The target is a YcnI-like domain-containing protein from Pseudomonadota.

Target sequence: MTLMKIASAALLAAAFGTAAQAHATLEQQEAATGSFYKGVMRIGHGCSGEATLKLRITIPEGVISVKPMPKAGWTLETVTGDYANSYDYYGKTLTSGVKEIIWTGELQDDFYDEFTFRAKLDGSLEPEKMLFFPTVQECASGENSWSEIPAAGQDPHDLAHPAPGLHLTAPAAHTH

Starting minibinder: MKPFEDMTQDEQLKVLMRNFHEYKDENGLPEGITAEEAKEKFSKYVLAKYGIEMDEELTFKTTLVIQDYLADT

Here is the predicted structure of the unmutated complex.
Amino acid sequence: MTLMKIASAALLAAAFGTAAQAHATLEQQEAATGSFYKGVMRIGHGCSGEATLKLRITIPEGVISVKPMPKAGWTLETVTGDYANSYDYYGKTLTSGVKEIIWTGELQDDFYDEFTFRAKLDGSLEPEKMLFFPTVQECASGENSWSEIPAAGQDPHDLAHPAPGLHLTAPAAHTH
Amino acid sequence: MKPFEDMTQDEQLKVLMRNFHEYKDENGLPEGITAEEAKEKFSKYVLAKYGIEMDEELTFKTTLVIQDYLADT
Repeated sequence: MTLMKIASAALLAAAFGTAAQAHATLEQQEAATGSFYKGVMRIGHGCSGEATLKLRITIPEGVISVKPMPKAGWTLETVTGDYANSYDYYGKTLTSGVKEIIWTGELQDDFYDEFTFRAKLDGSLEPEKMLFFPTVQECASGENSWSEIPAAGQDPHDLAHPAPGLHLTAPAAHTH
Repeated sequence: MKPFEDMTQDEQLKVLMRNFHEYKDENGLPEGITAEEAKEKFSKYVLAKYGIEMDEELTFKTTLVIQDYLADT
């Protein structure tokens, strides 16, 4: 067994295991259009062993009335701006709102944490489509940018750094 | 129009918020009222007028939307 065979196998194994299991992801990956959504972004490691010092989530169009959850020991900021469309928020027309959420603090590479926001998934969003929430971890020397969006028909599992995704379902019916 | 209990939660909340705006237009809201106080007044109104009793989830969501309205005024 040559040194090159071991190195090749290790590289292949690292690519499979690390890429598939290390991504920033939402805890709930399906939600009905027109519903309130509790977004919980899961962070399982830092950047190449470094702590996460800043977490940024970009809010896609049609996700409105966004309210991020403050986190003890972190500074919370939002970036607001104009939406591309107008949205009816229960009788109030919204034309602007939160477009980016920023938590600044420290999450050691060895620890797990969650970053939470509440939002409305506007009823105009098309069921059976994906929303993507590009998410950046900034560390001391580098970053993890989970911002890749699959092309039409592309399997998102083929992406190295996929943006966390949310599958939109049809409006929920009330059950007996 | 579907019976209220057959609606989706988003449809139910739209109905409730239309009723809240109706309540507000007919009765007014005191300056500085909290979302909880407004929700209490509204709950009594919608039950008395329409026979609608909000469950815990609808009460929570209705309160959040009322809070958003009050924050903008």

All structures and binding outcomes here are computed predictions, not measurements.

## Mutant 1

In the starting binder, the first incumbent, Leu13 rests against target Phe36 and Tyr90, while Asp68 bonds with target Ser65, Lys67 and Tyr89. Do leucine 13 to phenylalanine and aspartate 68 to glutamate affect binding?

Prediction: They seem to, and binding weakens. No reliable pose emerges. Glutamate keeps the charge but may be too long for these polar partners.

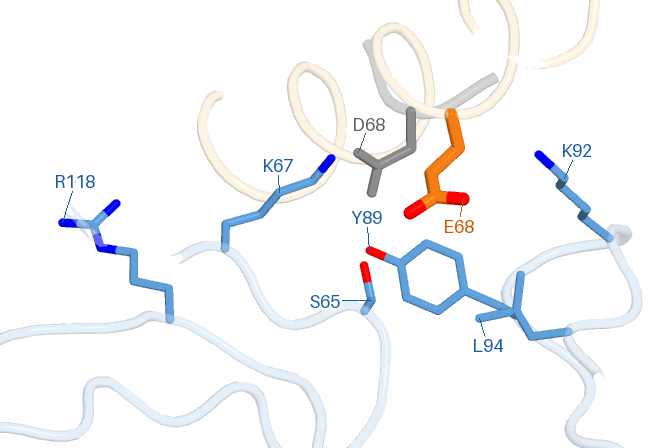
Aspartate 68 to glutamate, with the old side chain gray, the new orange, and target residues including Ser65, Lys67 and Tyr89 blue. Dashes in these pictures mark polar contacts in a single prediction; the text follows the consensus of the predictions, so the two can differ.

## Mutant 2

The binder's Met7 grazes target His174, and its Thr8 lies against target Pro171 and Ala172. Should methionine 7 to histidine with threonine 8 to isoleucine count as a gain-of-binding mutant?

Prediction: No, it loses binding. Its placement is uncertain, so contacts offer no explanation.

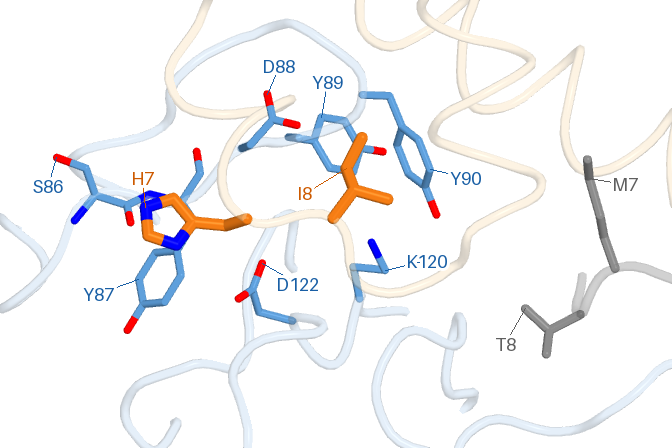
Methionine 7 to histidine and threonine 8 to isoleucine, overlaid on the incumbent's pose, with target Tyr89, Tyr90 and Lys120.

## Mutant 3

Binder Leu13 and Lys61 both touch target Phe36, and the leucine also meets target Tyr90. How does leucine 13 to tryptophan with lysine 61 to isoleucine fare against the incumbent?

Prediction: It fares about equally and is not kept. Both replacements retain their partners, suggesting some tolerance here. New hydrogen bonds from binder Gln9 and Asp55 bring no evident advantage.

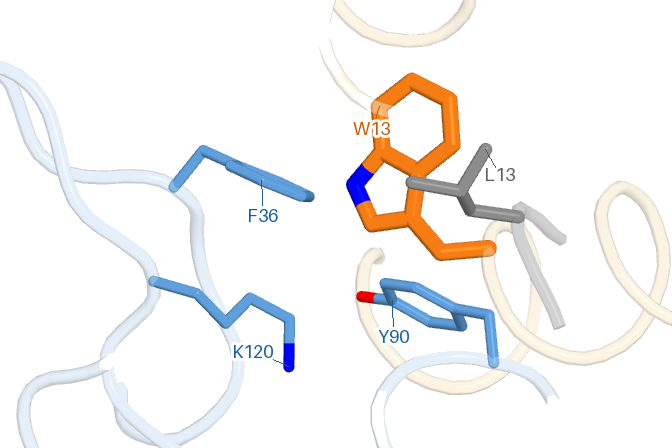
Leucine 13 to tryptophan, with target Phe36, Tyr90 and Lys120.

## Mutant 4

Binder Asp10 touches Gly34, hydrogen-bonds to Tyr90 and salt-bridges to Lys120 on the target. Binder Leu64 leans on target Arg118. What is the expected outcome of aspartate 10 to phenylalanine with leucine 64 to valine?

Prediction: Probably diminished binding. No dependable pose forms, perhaps because phenylalanine can supply neither of aspartate's polar links.

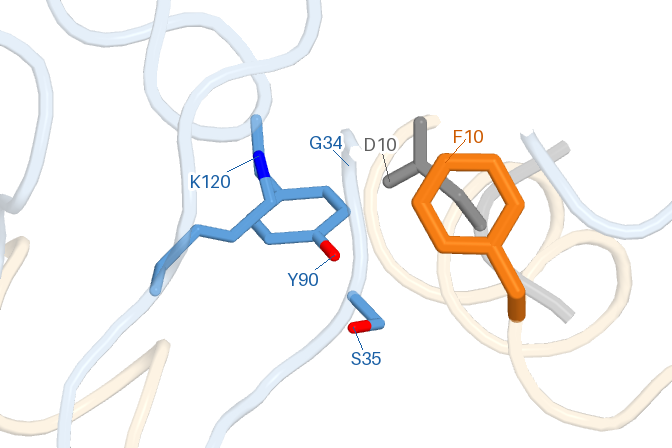
Aspartate 10 to phenylalanine, with target Gly34, Tyr90 and Lys120.

## Mutant 5

Asp10 and Leu13, in the binder's first helix, both contact target Tyr90. Do aspartate 10 to isoleucine and leucine 13 to proline strengthen the binder's hold?

Prediction: No, binding gets weaker. The complex is unresolved. Isoleucine removes the charge facing target Lys120, and proline may distort the helix.

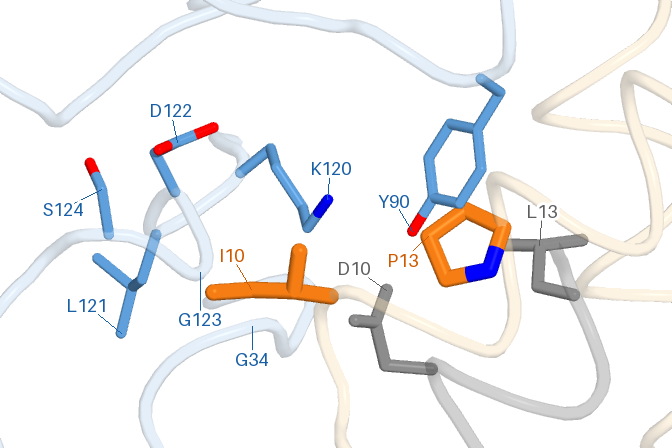
Aspartate 10 to isoleucine and leucine 13 to proline, overlaid on the incumbent's pose, with target Tyr90 and Lys120.

## Mutant 6

Binder Leu13 meets target Phe36 and Tyr90, while binder Tyr69 lies against target Lys92. Do leucine 13 to tyrosine and tyrosine 69 to glutamine affect binding?

Prediction: Apparently so, as binding weakens. No pose is trustworthy. Since position 13 accepts tryptophan in mutant 3, bulk alone is an unlikely cause; the added hydroxyl or the lost ring at 69 may matter.

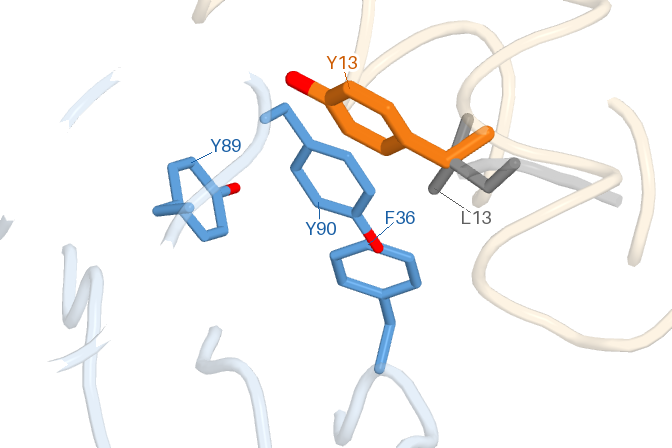
Leucine 13 to tyrosine, with target Phe36, Tyr89 and Tyr90.

## Mutant 7

Binder Gln9 only brushes target Ala172 and His174. Val65, in the binder's third helix, sits against target Phe36, Tyr89 and Tyr90. Should glutamine 9 to leucine with valine 65 to isoleucine count as a gain-of-binding mutant?

Prediction: Yes, it gains binding and becomes the incumbent. Leu9 lies against target His174 and forms a backbone-to-backbone hydrogen bond with target Ala172, while binder Gln12 also bonds to that histidine. Ile65 keeps the aromatic partners, though binder Leu13 loses target Phe36. A better grip on the target's tail, fuller nonpolar packing, or both may be responsible.

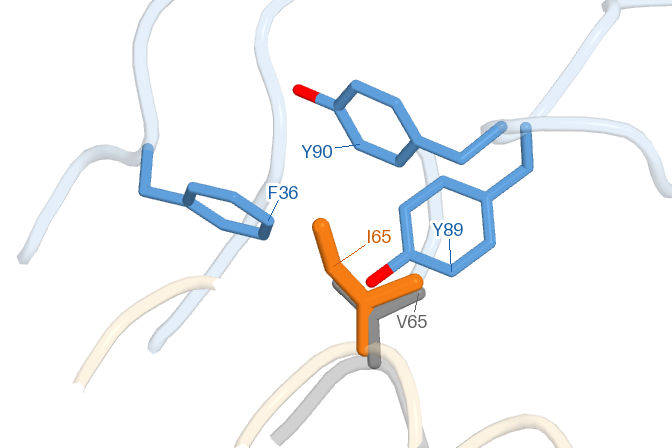
Valine 65 to isoleucine, with target Phe36, Tyr89 and Tyr90.

## Mutant 8

Binder Thr8 and Leu9 hold the target's tail at Pro171, Ala172 and His174. How does threonine 8 to valine with leucine 9 to asparagine compare with the incumbent?

Prediction: It fares far worse, with no convincing pose. Polar asparagine may be a poor substitute for leucine against the histidine ring.

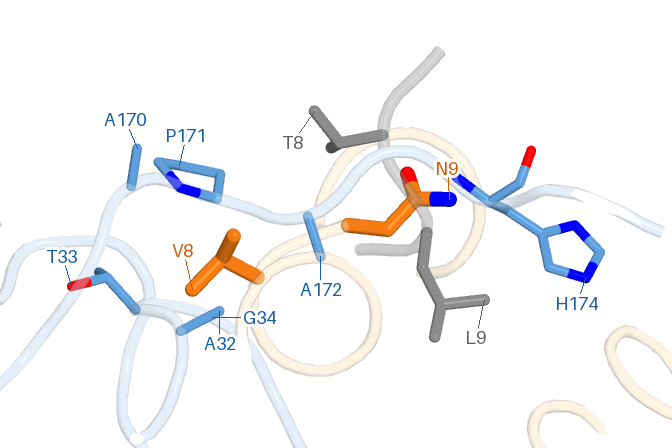
Threonine 8 to valine and leucine 9 to asparagine, overlaid on the incumbent's pose, with target Pro171, Ala172 and His174.

## Mutant 9

Binder Met17 touches target Tyr90. Binder Asp68 now pairs with target Lys67 and Arg118, and hydrogen-bonds to target Ser65 and Tyr89. What is expected from methionine 17 to isoleucine with aspartate 68 to tryptophan?

Prediction: Probably greatly diminished binding. The binder cannot be placed reliably. A large neutral ring likely disrupts the charged network.

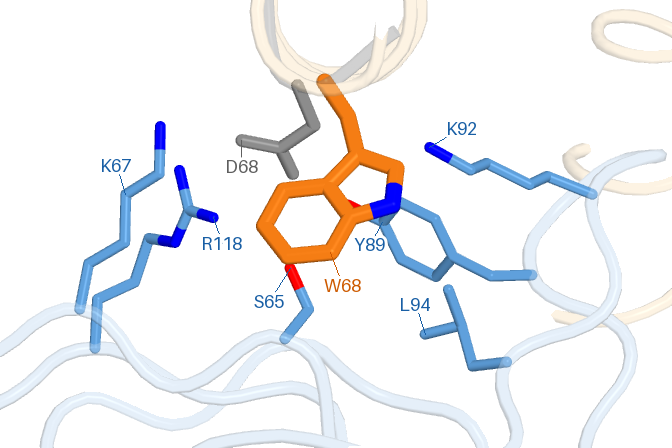
Aspartate 68 to tryptophan, overlaid on the incumbent's pose, with target Lys67, Tyr89 and Arg118.

## Mutant 10

Binder Gln12 hydrogen-bonds to target His174, while binder Leu64 now only skims target Arg118. Do glutamine 12 to arginine and leucine 64 to alanine strengthen binding?

Prediction: No, binding gets weaker. Arg12 still touches the histidine, but hydrogen bonds from binder positions 9, 12 and 55 disappear, suggesting a looser hold on the tail.

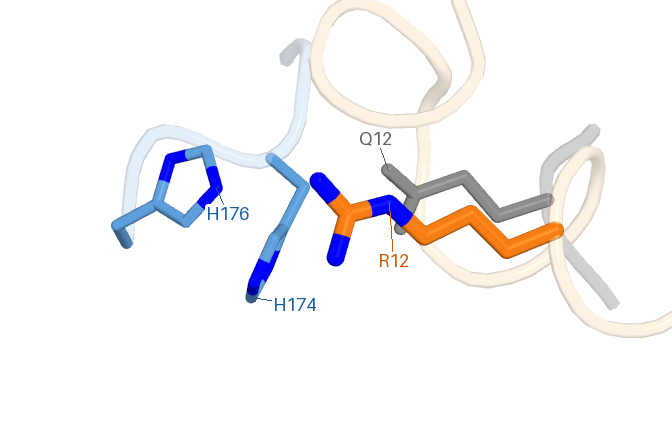
Glutamine 12 to arginine, with target His174 and His176.

## Mutant 11

Binder Asp10 pairs with target Lys120, and binder Asp68 with target Lys67 and Arg118. Do aspartate 10 to asparagine and aspartate 68 to phenylalanine affect binding?

Prediction: They seem to, and binding weakens sharply. No credible pose remains, plausibly because neither replacement can form salt bridges.

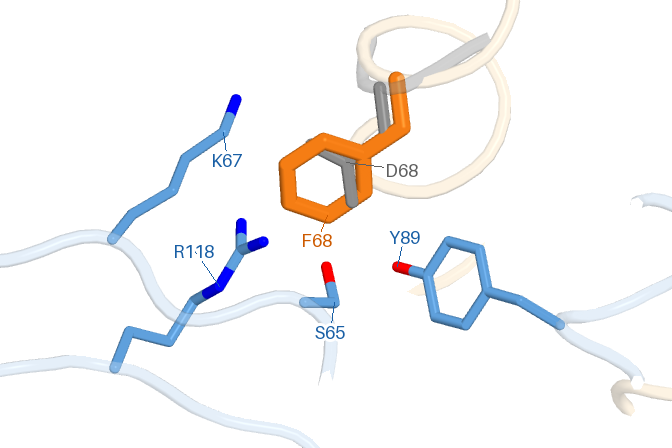
Aspartate 68 to phenylalanine, overlaid on the incumbent's pose, with target Lys67, Tyr89 and Arg118.

## Mutant 12

Binder Ile65 nestles against target Phe36, Tyr89 and Tyr90, and binder Asp72 salt-bridges to target Lys92. Should isoleucine 65 to leucine with aspartate 72 to methionine count as a gain-of-binding mutant?

Prediction: No, it loses binding. Leu65 misses target Phe36, and Met72 touches the lysine without pairing charges. Binder Leu9, Gln12 and Asp68 also lose hydrogen bonds. These losses apparently outweigh new tail contacts from binder Met7 and Glu57.

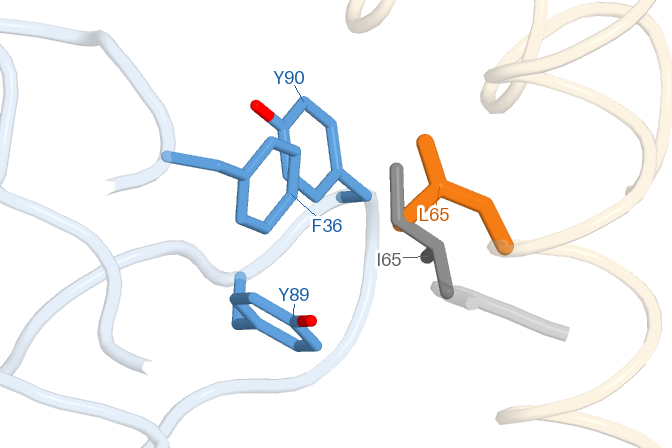
Isoleucine 65 to leucine, with target Phe36, Tyr89 and Tyr90.

## Mutant 13

Lys39 and Phe42, in the binder's second helix, make no lasting contact with the target. How does lysine 39 to asparagine with phenylalanine 42 to leucine fare against the incumbent?

Prediction: It fares better, and both swaps carry forward. Neither new residue engages the target, so contacts do not explain the gain. An effect on the binder's own fold is possible.

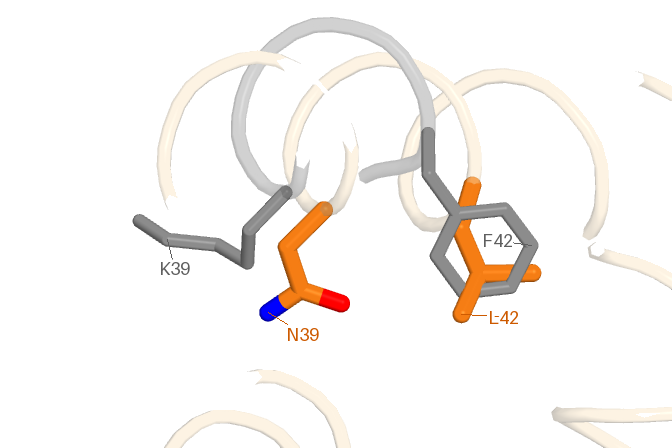
Lysine 39 to asparagine and phenylalanine 42 to leucine, with no target residue near enough to draw.

## Mutant 14

Binder Gln12 and Leu58 both touch target His174, the glutamine adding a hydrogen bond. What is the expected outcome of glutamine 12 to arginine with leucine 58 to glutamate?

Prediction: Probably diminished binding. Arg12 keeps the hydrogen bond, but Glu58 disengages and binder Leu9 loses its tail contacts. The histidine may need its nonpolar neighbors.

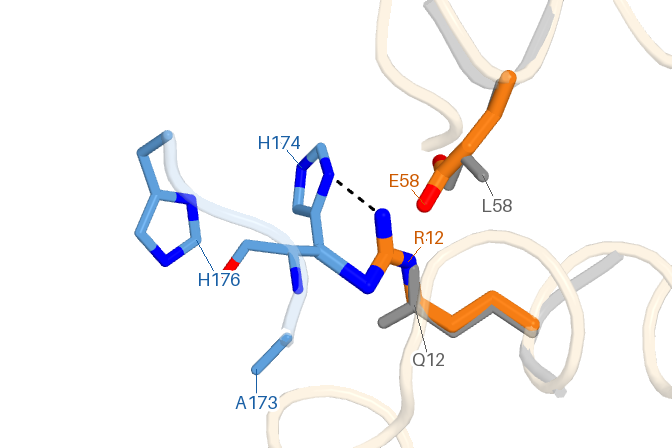
Glutamine 12 to arginine and leucine 58 to glutamate, with target Ala173, His174 and His176.

## Mutant 15

Binder Asp10 bonds with target Tyr90 and Lys120, while binder Leu64 grazes target Arg118. Do aspartate 10 to serine and leucine 64 to aspartate strengthen the hold?

Prediction: No, binding gets much weaker, with no clear pose. Serine cannot keep the salt bridge, and a charge at 64 may be costly to bury.

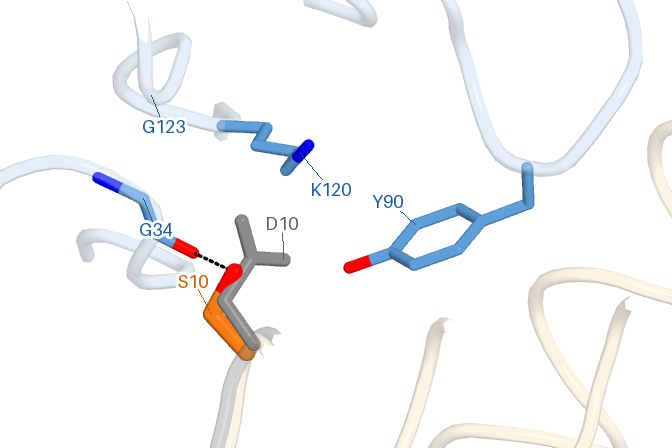
Aspartate 10 to serine, with target Gly34, Tyr90 and Lys120.

## Mutant 16

Binder Thr8 rests on target Pro171 and Ala172, whereas binder Phe60 has no consistent target partner. Do threonine 8 to valine and phenylalanine 60 to lysine affect binding?

Prediction: They seem to, and binding improves, making this the incumbent. Val8 retains the proline contact, and Lys60 stays off the target. Binder Glu57 gains target His174 and binder Leu64 gains target Phe36, while binder Lys61 loses that ring and binder Ile65 loses target Tyr89. This repacking may help, but neither swap can take sole credit.

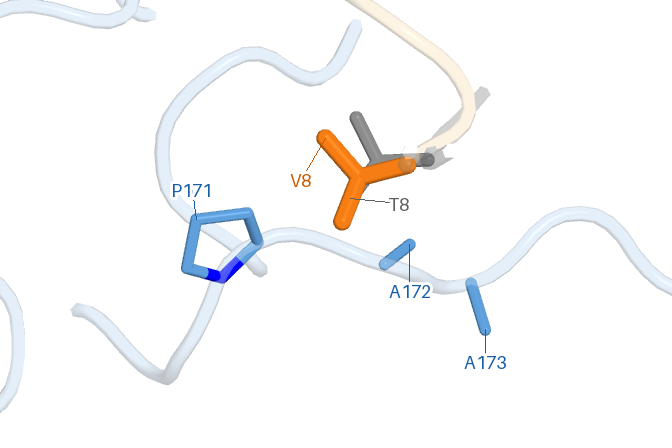
Threonine 8 to valine, with target Pro171, Ala172 and Ala173.

## Mutant 17

Binder Leu9 holds target Ala172 and His174, and binder Asp68 bonds with target Lys67, Tyr89 and Arg118. Should leucine 9 to phenylalanine with aspartate 68 to histidine count as a gain-of-binding mutant?

Prediction: No, it loses binding heavily. The binder adopts a different pose, with Phe9 disengaged and His68 against target Tyr90. Losing both anchors likely explains the shift.

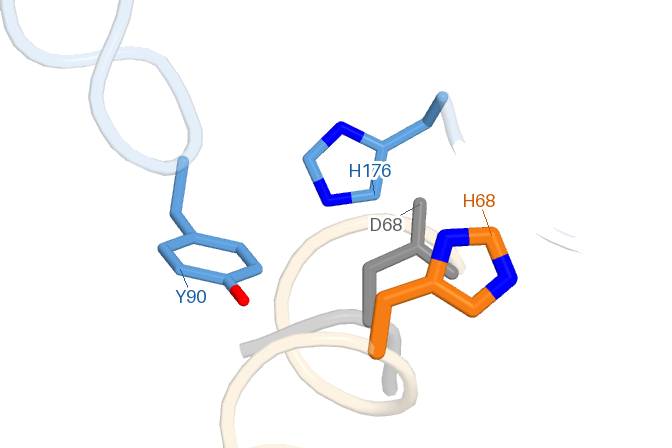
Aspartate 68 to histidine, with the incumbent overlaid on the new pose and target Tyr90 and His176 drawn.

## What the predictions favor

The best design is mutant 16, predicted to bind far better than the start. It combines the swaps of mutants 7, 13 and 16.

Final sequence: MKPFEDMVLDEQLKVLMRNFHEYKDENGLPEGITAEEANEKLSKYVLAKYGIEMDEELTKKTTLIIQDYLADT

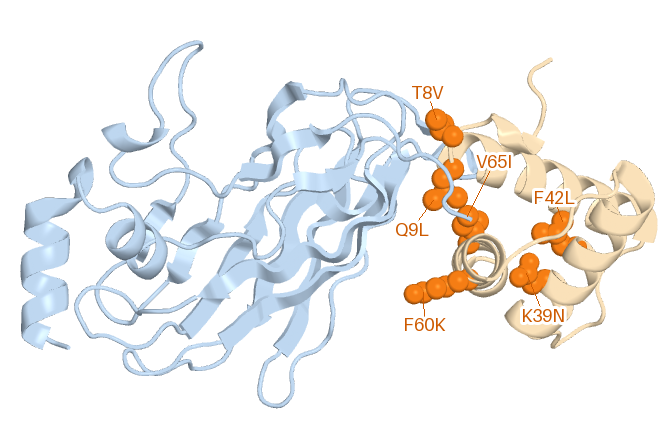
The final complex, with the target pale blue, the binder pale orange, and side chains that differ from the start as orange spheres.

The predictions favor aspartate at binder positions 10 and 68, the first facing target Lys120 and the second target Lys67 and Arg118. Every mutant replacing either ranks lower, though each carries a second swap. Binder Asp72 adds a salt bridge to target Lys92.

The target's Phe36 and Tyr90 appear to suit nonpolar cover, supplied by binder Leu13, Met17, Leu64 and Ile65. Its tail is best held by aliphatic side chains at binder positions 8, 9 and 58, with a hydrogen-bonding glutamine at 12.

The modelled outcomes argue against neutralizing the binder's acidic anchors, putting proline in its first helix, using arginine at 12, or replacing its leucines at 9 and 58 with polar residues.